A nanobody against a Chloroflexota response regulator

A phenylalanine sits on a helix of our target, with a serine and a leucine about one turn along. Beside it run strands and loops that mix nonpolar side chains with arginines and a lysine. This is the site we will examine, on a response regulator from Chloroflexota, possibly a single domain of the full protein.

The target sequence is: MNQRLQILSIEDDPEMSGLIQLIFERLGHRVIGAKRGEFGLEFIKSLQPDILLLDIMLPDINGWEIYRQMKEDEDLADIPVIIVSARSQARDAAAGLKVVGNDQYVEKPFDVQKLVGAVDRVLEAVA

The binder is a nanobody, and it starts as: QVQLQESGGGLVQPGGSLRLSCTASESNVSFYVMGWYRQISGKERELVARISDFKDGTDYSDSVKGRFTITRDNTKNTVYLQMNSLKRGDTAVYYCNAIVYDDDDPKQIWGQGTQVTVSS

Folding the sequences together gives this model.
């Protein structure tokens, strides 16, 4: 909680990207923003962010496909992910689209405390 | 347009040492990550070492830990790979890699590669 984190945020909406940056930089974290997900898993593997915030409604690729590929890759599966989505978590779950492990799902619109709380929850160790 | 130029490759005997360098073409560019990958003939390209501007984090593949050291100079435009105790299995093309700060999206860029051959 007191550690400075490097957060990769994949979000194409500049207003939302700016809000995410503002929230976490005020908490002392670094946010790296990307509007597209097509740069691929090799980029994420090289960057090794502490947390990925992933909007599933990306203009170039299905964010759930990125999520699935990450969790199937042994070098990436341990990177905590927070799905950030305008879609309902319940509707996605009914379609079989669920986070795994300690990853989190945050619906838009969200308040600051909900997003920060999701970061805290995704970082809680299950030893 | 930032380009990466590798140098320092060559032929060396087993047990020998080489130092690779990778210099970015522009001095005012910042990098999130710089590092080295290698491609051993007949295999997929693999990470060798990376250095991040975040917390000075370094990471090495298990096959090179203790033998290779990645460092970055104070100008932030050059990264070095000191390769000691070289083995025949280190023979590969070594590629410099970087993730660049950009006003748009961050970009991953690659050098053209430099050959390292470990042979008696």
């Amino acid at each position: 909680m007191n550690q400075r984190l490097q957060i990769l945020s994949i979000e194409d909406d500049p207003e939302m990207s700016g809000l995410i940056q503002l929230i976490f930089e005020r908490l002392g974290h670094r946010v790296i923003g990307a509007k597209r997900g097509e740069f691929g898993l090799e980029f994420i593997k090289s960057l090794q962010p502490d947390i990925l915030l992933l909007d599933i409604m990306l203009p170039d690729i299905n964010g759930w496909e990125i999520y699935r590929q990450m969790k199937e890759d042994e070098d990436l599966a341990d990177i905590p992910v927070i799905i950030v989505s305008a879609r309902s978590q319940a509707r996605d779950a009914a379609a079989g689209l669920k986070v795994v492990g300690n990853d989190q799902y945050v619906e838009k619109p969200f308040d600051v405390q909900k997003l920060v709380g999701a970061v805290d929850r995704v970082l809680e160790a299950v030893a | 347009q930032v380009q990466l130029q590798e140098s320092g490759g060559g032929l060396v005997q087993p047990g020998g040492s080489l130092r690779l360098s990778c210099t970015a073409s522009e001095s005012n560019v910042s990098f999130y990550v710089m590092g080295w990958y290698r491609q051993i003939s007949g295999k997929e390209r693999e990470l060798v070492a990376r250095i991040s501007d975040f917390k000075d984090g370094t990471d090495y593949s298990d096959s090179v830990k203790g033998r290779f050291t990645i460092t970055r100079d104070n100008t932030k435009n050059t990264v070095y790979l000191q390769m000691n105790s070289l083995k025949r299995g280190d023979t590969a093309v070594y590629y410099c890699n970087a993730i660049v700060y950009d006003d748009d999206d961050p970009k991953q860029i690659w050098g053209q590669g430099t050959q390292v051959t470990v042979s008696s």

Numbering runs sequentially along each chain, with no antibody scheme. Every structure here, and every gain, loss or tie in binding, is a computational estimate rather than a measurement.

At the start, the binder's CDR1 and CDR2 loops lie over the target's strands and reach L47 and Q48, while CDR3 covers the helix phenylalanine, F43, and the neighboring A34 and K35. A script chooses the replacements. Each design is made from, and compared with, the best so far, which we call the template.

We begin with F54->Y + D104->Y. In CDR2, F54 rests against the target's R4, L5, Q6 and R30, and in CDR3, D104 forms a salt bridge with the target's K35. Predicted binding is much weaker, and no reliable bound arrangement emerges. Tyrosine cannot supply aspartate's negative charge, and an added hydroxyl may fit poorly at 54, but we cannot separate the two effects.

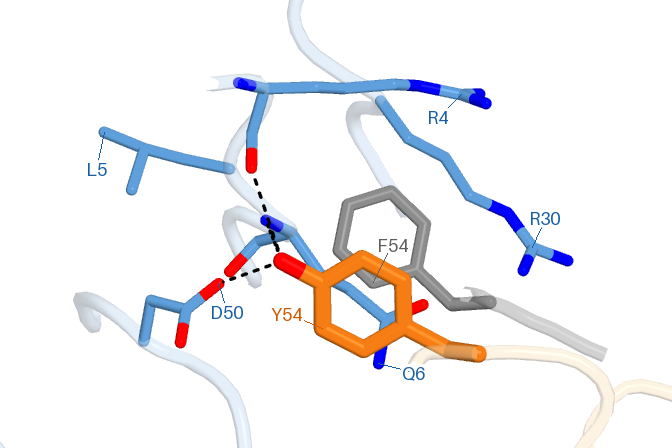
F54->Y beside target R4, L5, Q6, R30 and D50, with the old side chain gray, the new one orange and target residues blue. Dashes in these pictures mark polar contacts in a single prediction; the text goes by what most predictions agree on, which may be fewer bonds.

Next comes D53->E + Y101->T. Both original residues engage the target's R30, D53 of CDR2 by a salt bridge and Y101 of CDR3 by a hydrogen bond. Predicted binding falls far below the template's, and the nanobody cannot be placed with confidence. Glutamate keeps the charge but carries it farther out, while threonine is much shorter than tyrosine, so either could disturb the grip on that arginine.

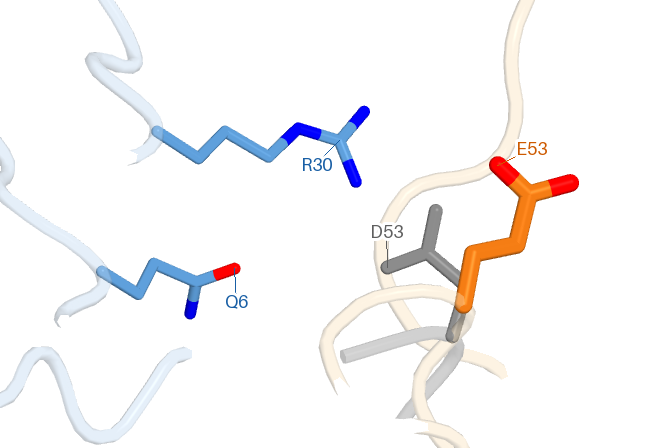
D53->E with target Q6 and R30.

Now take Y32->H + F54->L. Y32, in CDR1, lies against the target's R30 and I32, and F54 covers the adjoining patch around L5 and Q6. The prediction is for much weaker binding, with an uncertain docking position. Both side chains shrink, and broad aromatic rings may be better at covering the strands and the long stem of R30.

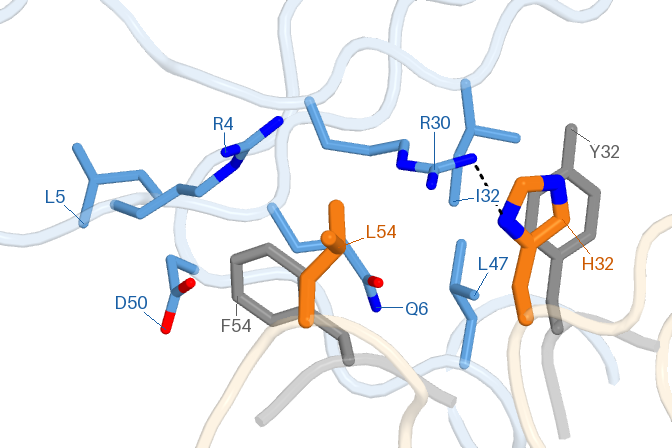
Y32->H + F54->L among target R4, L5, Q6, R30, I32, L47 and D50.

K107->S replaces a CDR3 lysine that only grazes the target's F43. Binding is predicted to be much weaker, and the model settles on no dependable complex. So faint a contact does not explain the loss; the lysine may help shape its own loop.

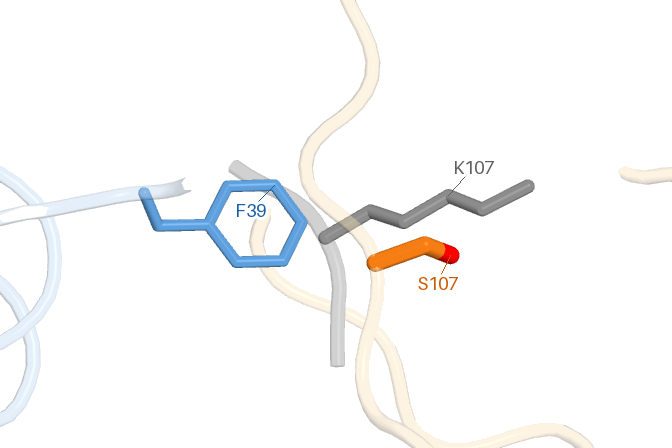
K107->S near target F39.

Consider K55->Q + P106->L. K55, in CDR2, leans on the target's R4 and hydrogen bonds to its backbone, while P106, in CDR3, touches the target's A34 and F43. Here predicted binding is stronger, and this design becomes the template. Q55 hardly meets R4, but L106 keeps the proline's partners and also reaches I32. The binder's R50 gains a hydrogen bond to the backbone of target K45, and framework Y37 loses one to target S46. Leucine plausibly fills the nonpolar patch more fully, although removing a positive charge beside R4 could also contribute.

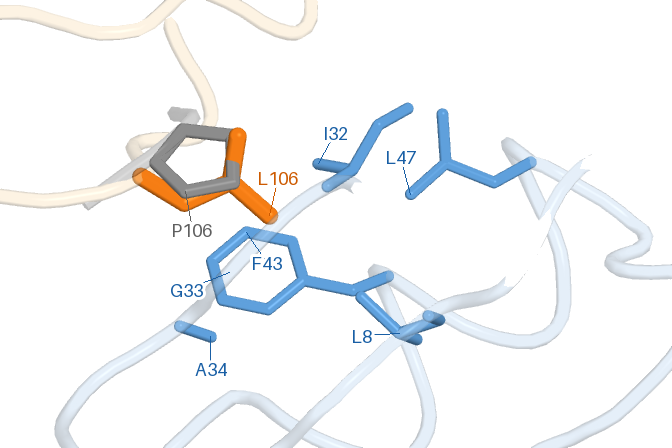
P106->L among target L8, I32, G33, A34, F43 and L47.

From this template we try D53->E + L106->S, changing the salt bridge partner of target R30 and the leucine that covers target I32, A34 and F43. The result is far weaker predicted binding, without a trustworthy structure. A small polar serine would leave the nonpolar patch poorly covered. E53 has now appeared in two much weaker designs, but never alone, so its share remains unknown.

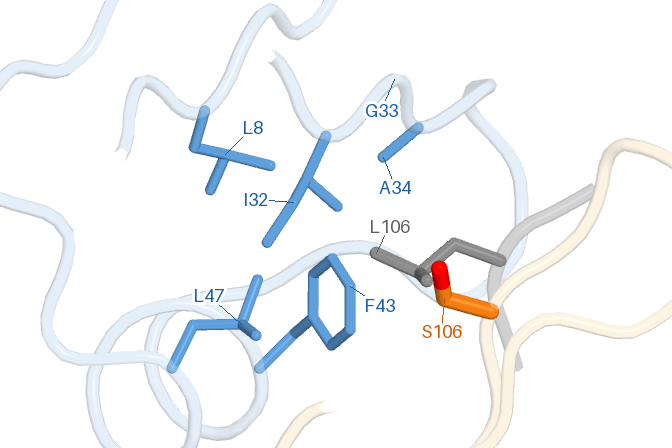
L106->S with target L8, I32, G33, A34, F43 and L47.

L106->I swaps the same leucine, on target I32, A34 and F43, for its isomer. Predicted binding is weaker. Isoleucine touches the same residues, but the surroundings shift. The binder's R50 trades its hydrogen bond to the K45 backbone for contact with Q48, Y37 regains S46, and framework R45 forms a salt bridge with target E42. These additions do not compensate. Shape seems to matter, with leucine's branch, farther from the backbone, perhaps seating the loop better.

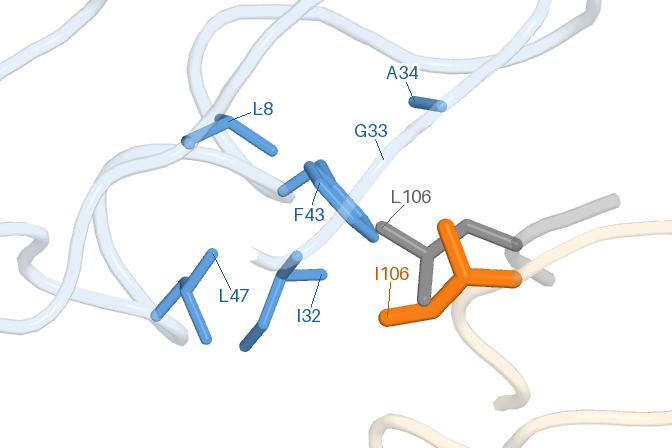
L106->I against target L8, I32, G33, A34, F43 and L47.

Q108->P alters a CDR3 glutamine that, in the current template, merely brushes the target's E42, F43 and S46. Binding is predicted to be stronger, so we carry the proline forward. It nestles against the target's F39, E42 and F43. The binder's V33 also gains contact with target S46, and framework W110 hydrogen bonds to E42. Proline's compact ring likely suits the two phenylalanines, and its restricted backbone may steady the end of the loop.

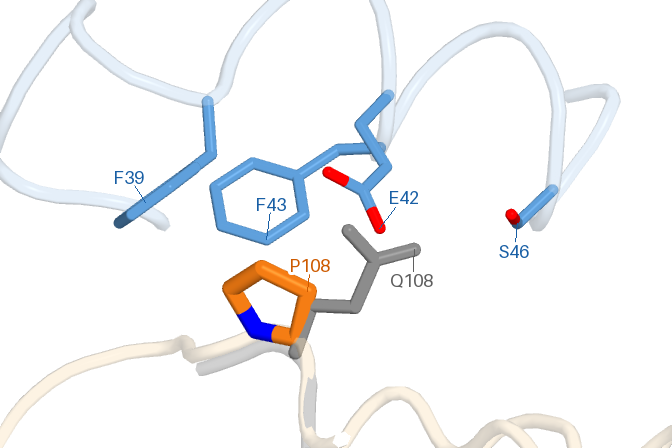
Q108->P with target F39, E42, F43 and S46.

We turn to Y101->E + P108->L. By now Y101 makes only glancing contact with the target's G33 and K35, while P108 sits on F39, E42 and F43. This pair gives weaker predicted binding. E101 finds no lasting partner, and L108 keeps E42 and F43 but misses F39. The binder's N97 gains a hydrogen bond to target S46, yet L106 slips off A34 and W110 lets go of E42. Losing the proline may reposition the loop, though the glutamate could share the blame.

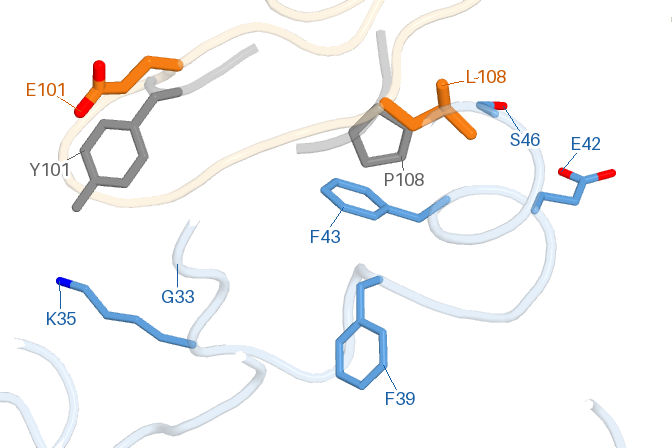
Y101->E + P108->L near target G33, K35, F39, E42, F43 and S46.

In CDR1 we have Y32->M + V33->P. The tyrosine contacts the target's R30 and I32, and the valine contacts S46 and L47. Predicted binding drops sharply. M32 retains only I32 and P33 only L47, and the binder's I99 loses L47 as well, although Y101 gains a hydrogen bond to the backbone of target G33. The likely cost is thinner coverage of both strand and helix, with proline possibly distorting CDR1.

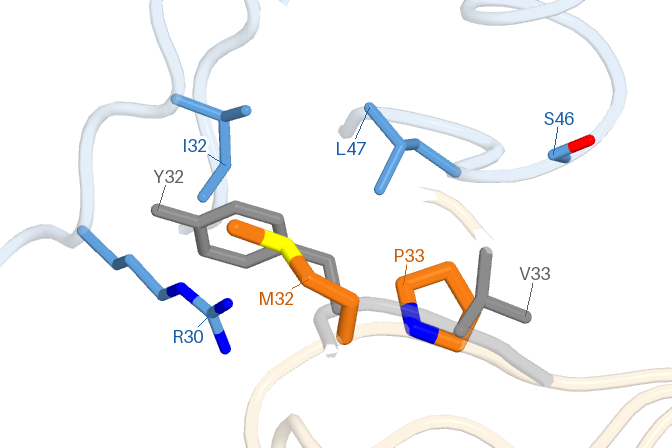
Y32->M + V33->P facing target R30, I32, S46 and L47.

V100->F + P108->L combines a CDR3 valine that has no persistent target contact with the proline on target F39, E42 and F43. The design comes out weaker in predicted binding. F100 stays off the target, and L108 again misses F39. Binder R50, N97 and Y101 pick up contacts with target Q48, S46 and G33, respectively, but V33 loses S46 and W110 loses E42. Both L108 designs give up the same F39 and W110 contacts, which suggests a role for proline beyond being nonpolar, though neither isolates it.

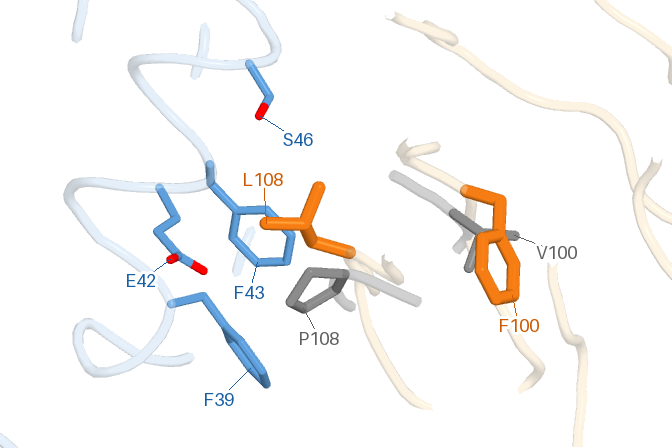
V100->F + P108->L with target F39, E42, F43 and S46.

I99->T + L106->R changes the CDR3 residues flanking the target's F43. I99 also touches S46 and L47, and L106 touches I32 and A34. Much weaker binding is predicted, with no credible placement on the target. Both replacements bring polar groups to a largely nonpolar surface, and the arginine might also be repelled by the target's nearby K35 and R36.

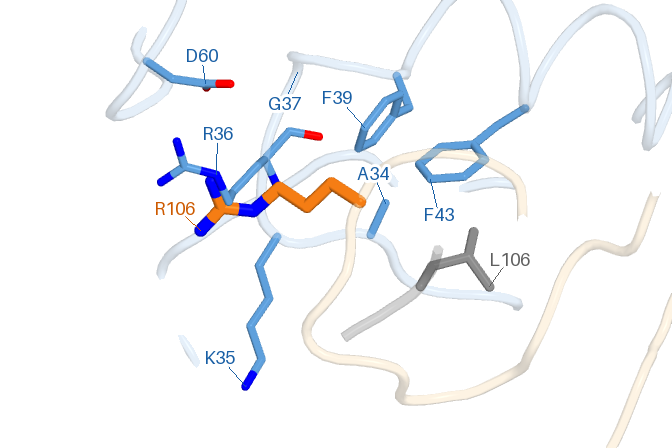
L106->R, laid onto the template's pose, with target A34, K35, R36, G37, F39, F43 and D60.

S30->D replaces a CDR1 serine that makes no sustained contact with the target. Predicted binding is essentially unchanged, and we keep the template. The aspartate finds no partner either, presumably because it lies too far from the target's basic residues.

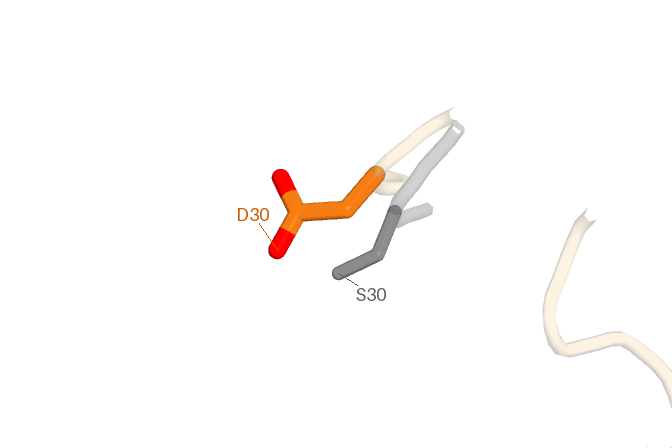
S30->D, with no target residue close enough to draw.

Then comes R50->D + D104->Y. R50, in CDR2, hydrogen bonds to the backbone of target K45, while D104 holds target K35 through a salt bridge and a backbone hydrogen bond. Predicted binding is far weaker, and the complex is left unresolved. Aspartate cannot reproduce arginine's reach or donate its hydrogen bond, and tyrosine removes the charge pairing with K35. Either loss could be responsible.

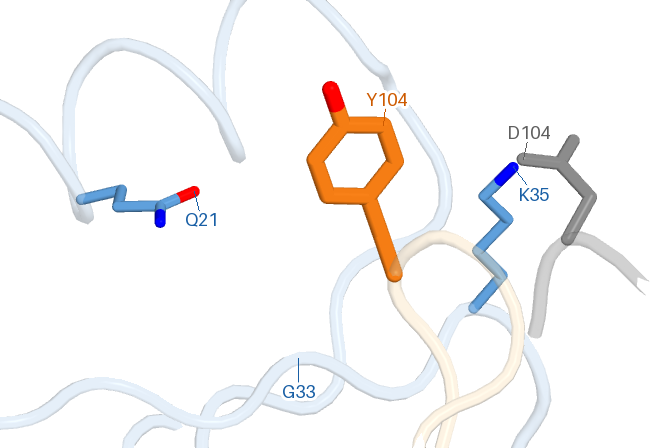
D104->Y, laid onto the template's pose, near target Q21, G33 and K35.

R50->G removes the side chain of that same arginine, the partner of the target's K45 backbone. On its own, this makes predicted binding much weaker and leaves the binding position in doubt. The arginine may anchor the nanobody at the end of the helix, and glycine could also loosen the base of CDR2.

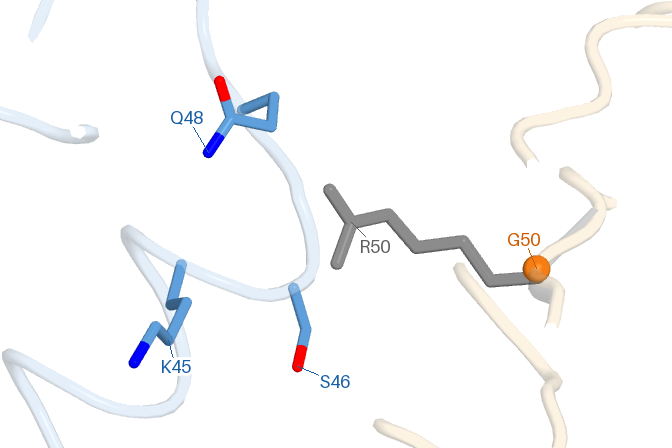
R50->G, laid onto the template's pose, beside target K45, S46 and Q48.

The best design overall therefore carries K55->Q + P106->L + Q108->P. Its predicted binding is far stronger than the starting nanobody's, and its interface is modelled with confidence.

Its sequence is: QVQLQESGGGLVQPGGSLRLSCTASESNVSFYVMGWYRQISGKERELVARISDFQDGTDYSDSVKGRFTITRDNTKNTVYLQMNSLKRGDTAVYYCNAIVYDDDDLKPIWGQGTQVTVSS

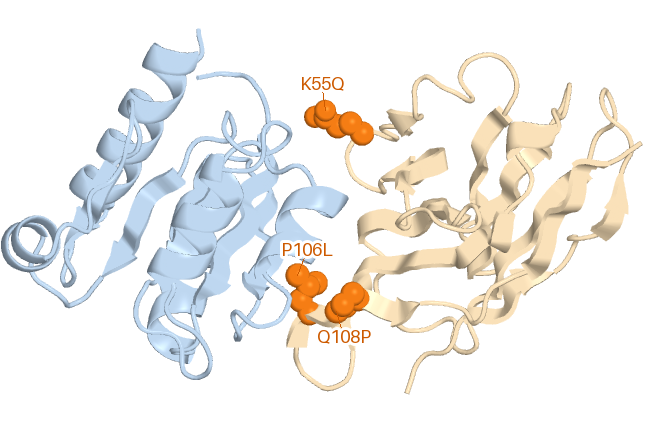
The final complex, with the target pale blue, the binder pale orange and side chains that differ from the start as orange spheres.

So what does this target want? The predictions favor nonpolar side chains fitted around its F43: isoleucine at binder position 99, leucine rather than its isomer at 106, and proline at 108, with V33 covering the end of the helix. They favor keeping the aromatic Y32 and F54 over the strands, and the aspartates D53 and D104 opposite target R30 and K35, although the evidence for these, and for I99 and V33, comes from paired replacements. Along the helix, the binder's R50 and W110 donate hydrogen bonds to the target's K45 backbone and E42.

The predictions argue against polar or charged groups at 99 and 106, shrinking the aromatics, giving up the salt bridges, or removing R50. They also favor keeping K107 over a serine, a reminder that a residue can matter while scarcely touching the target.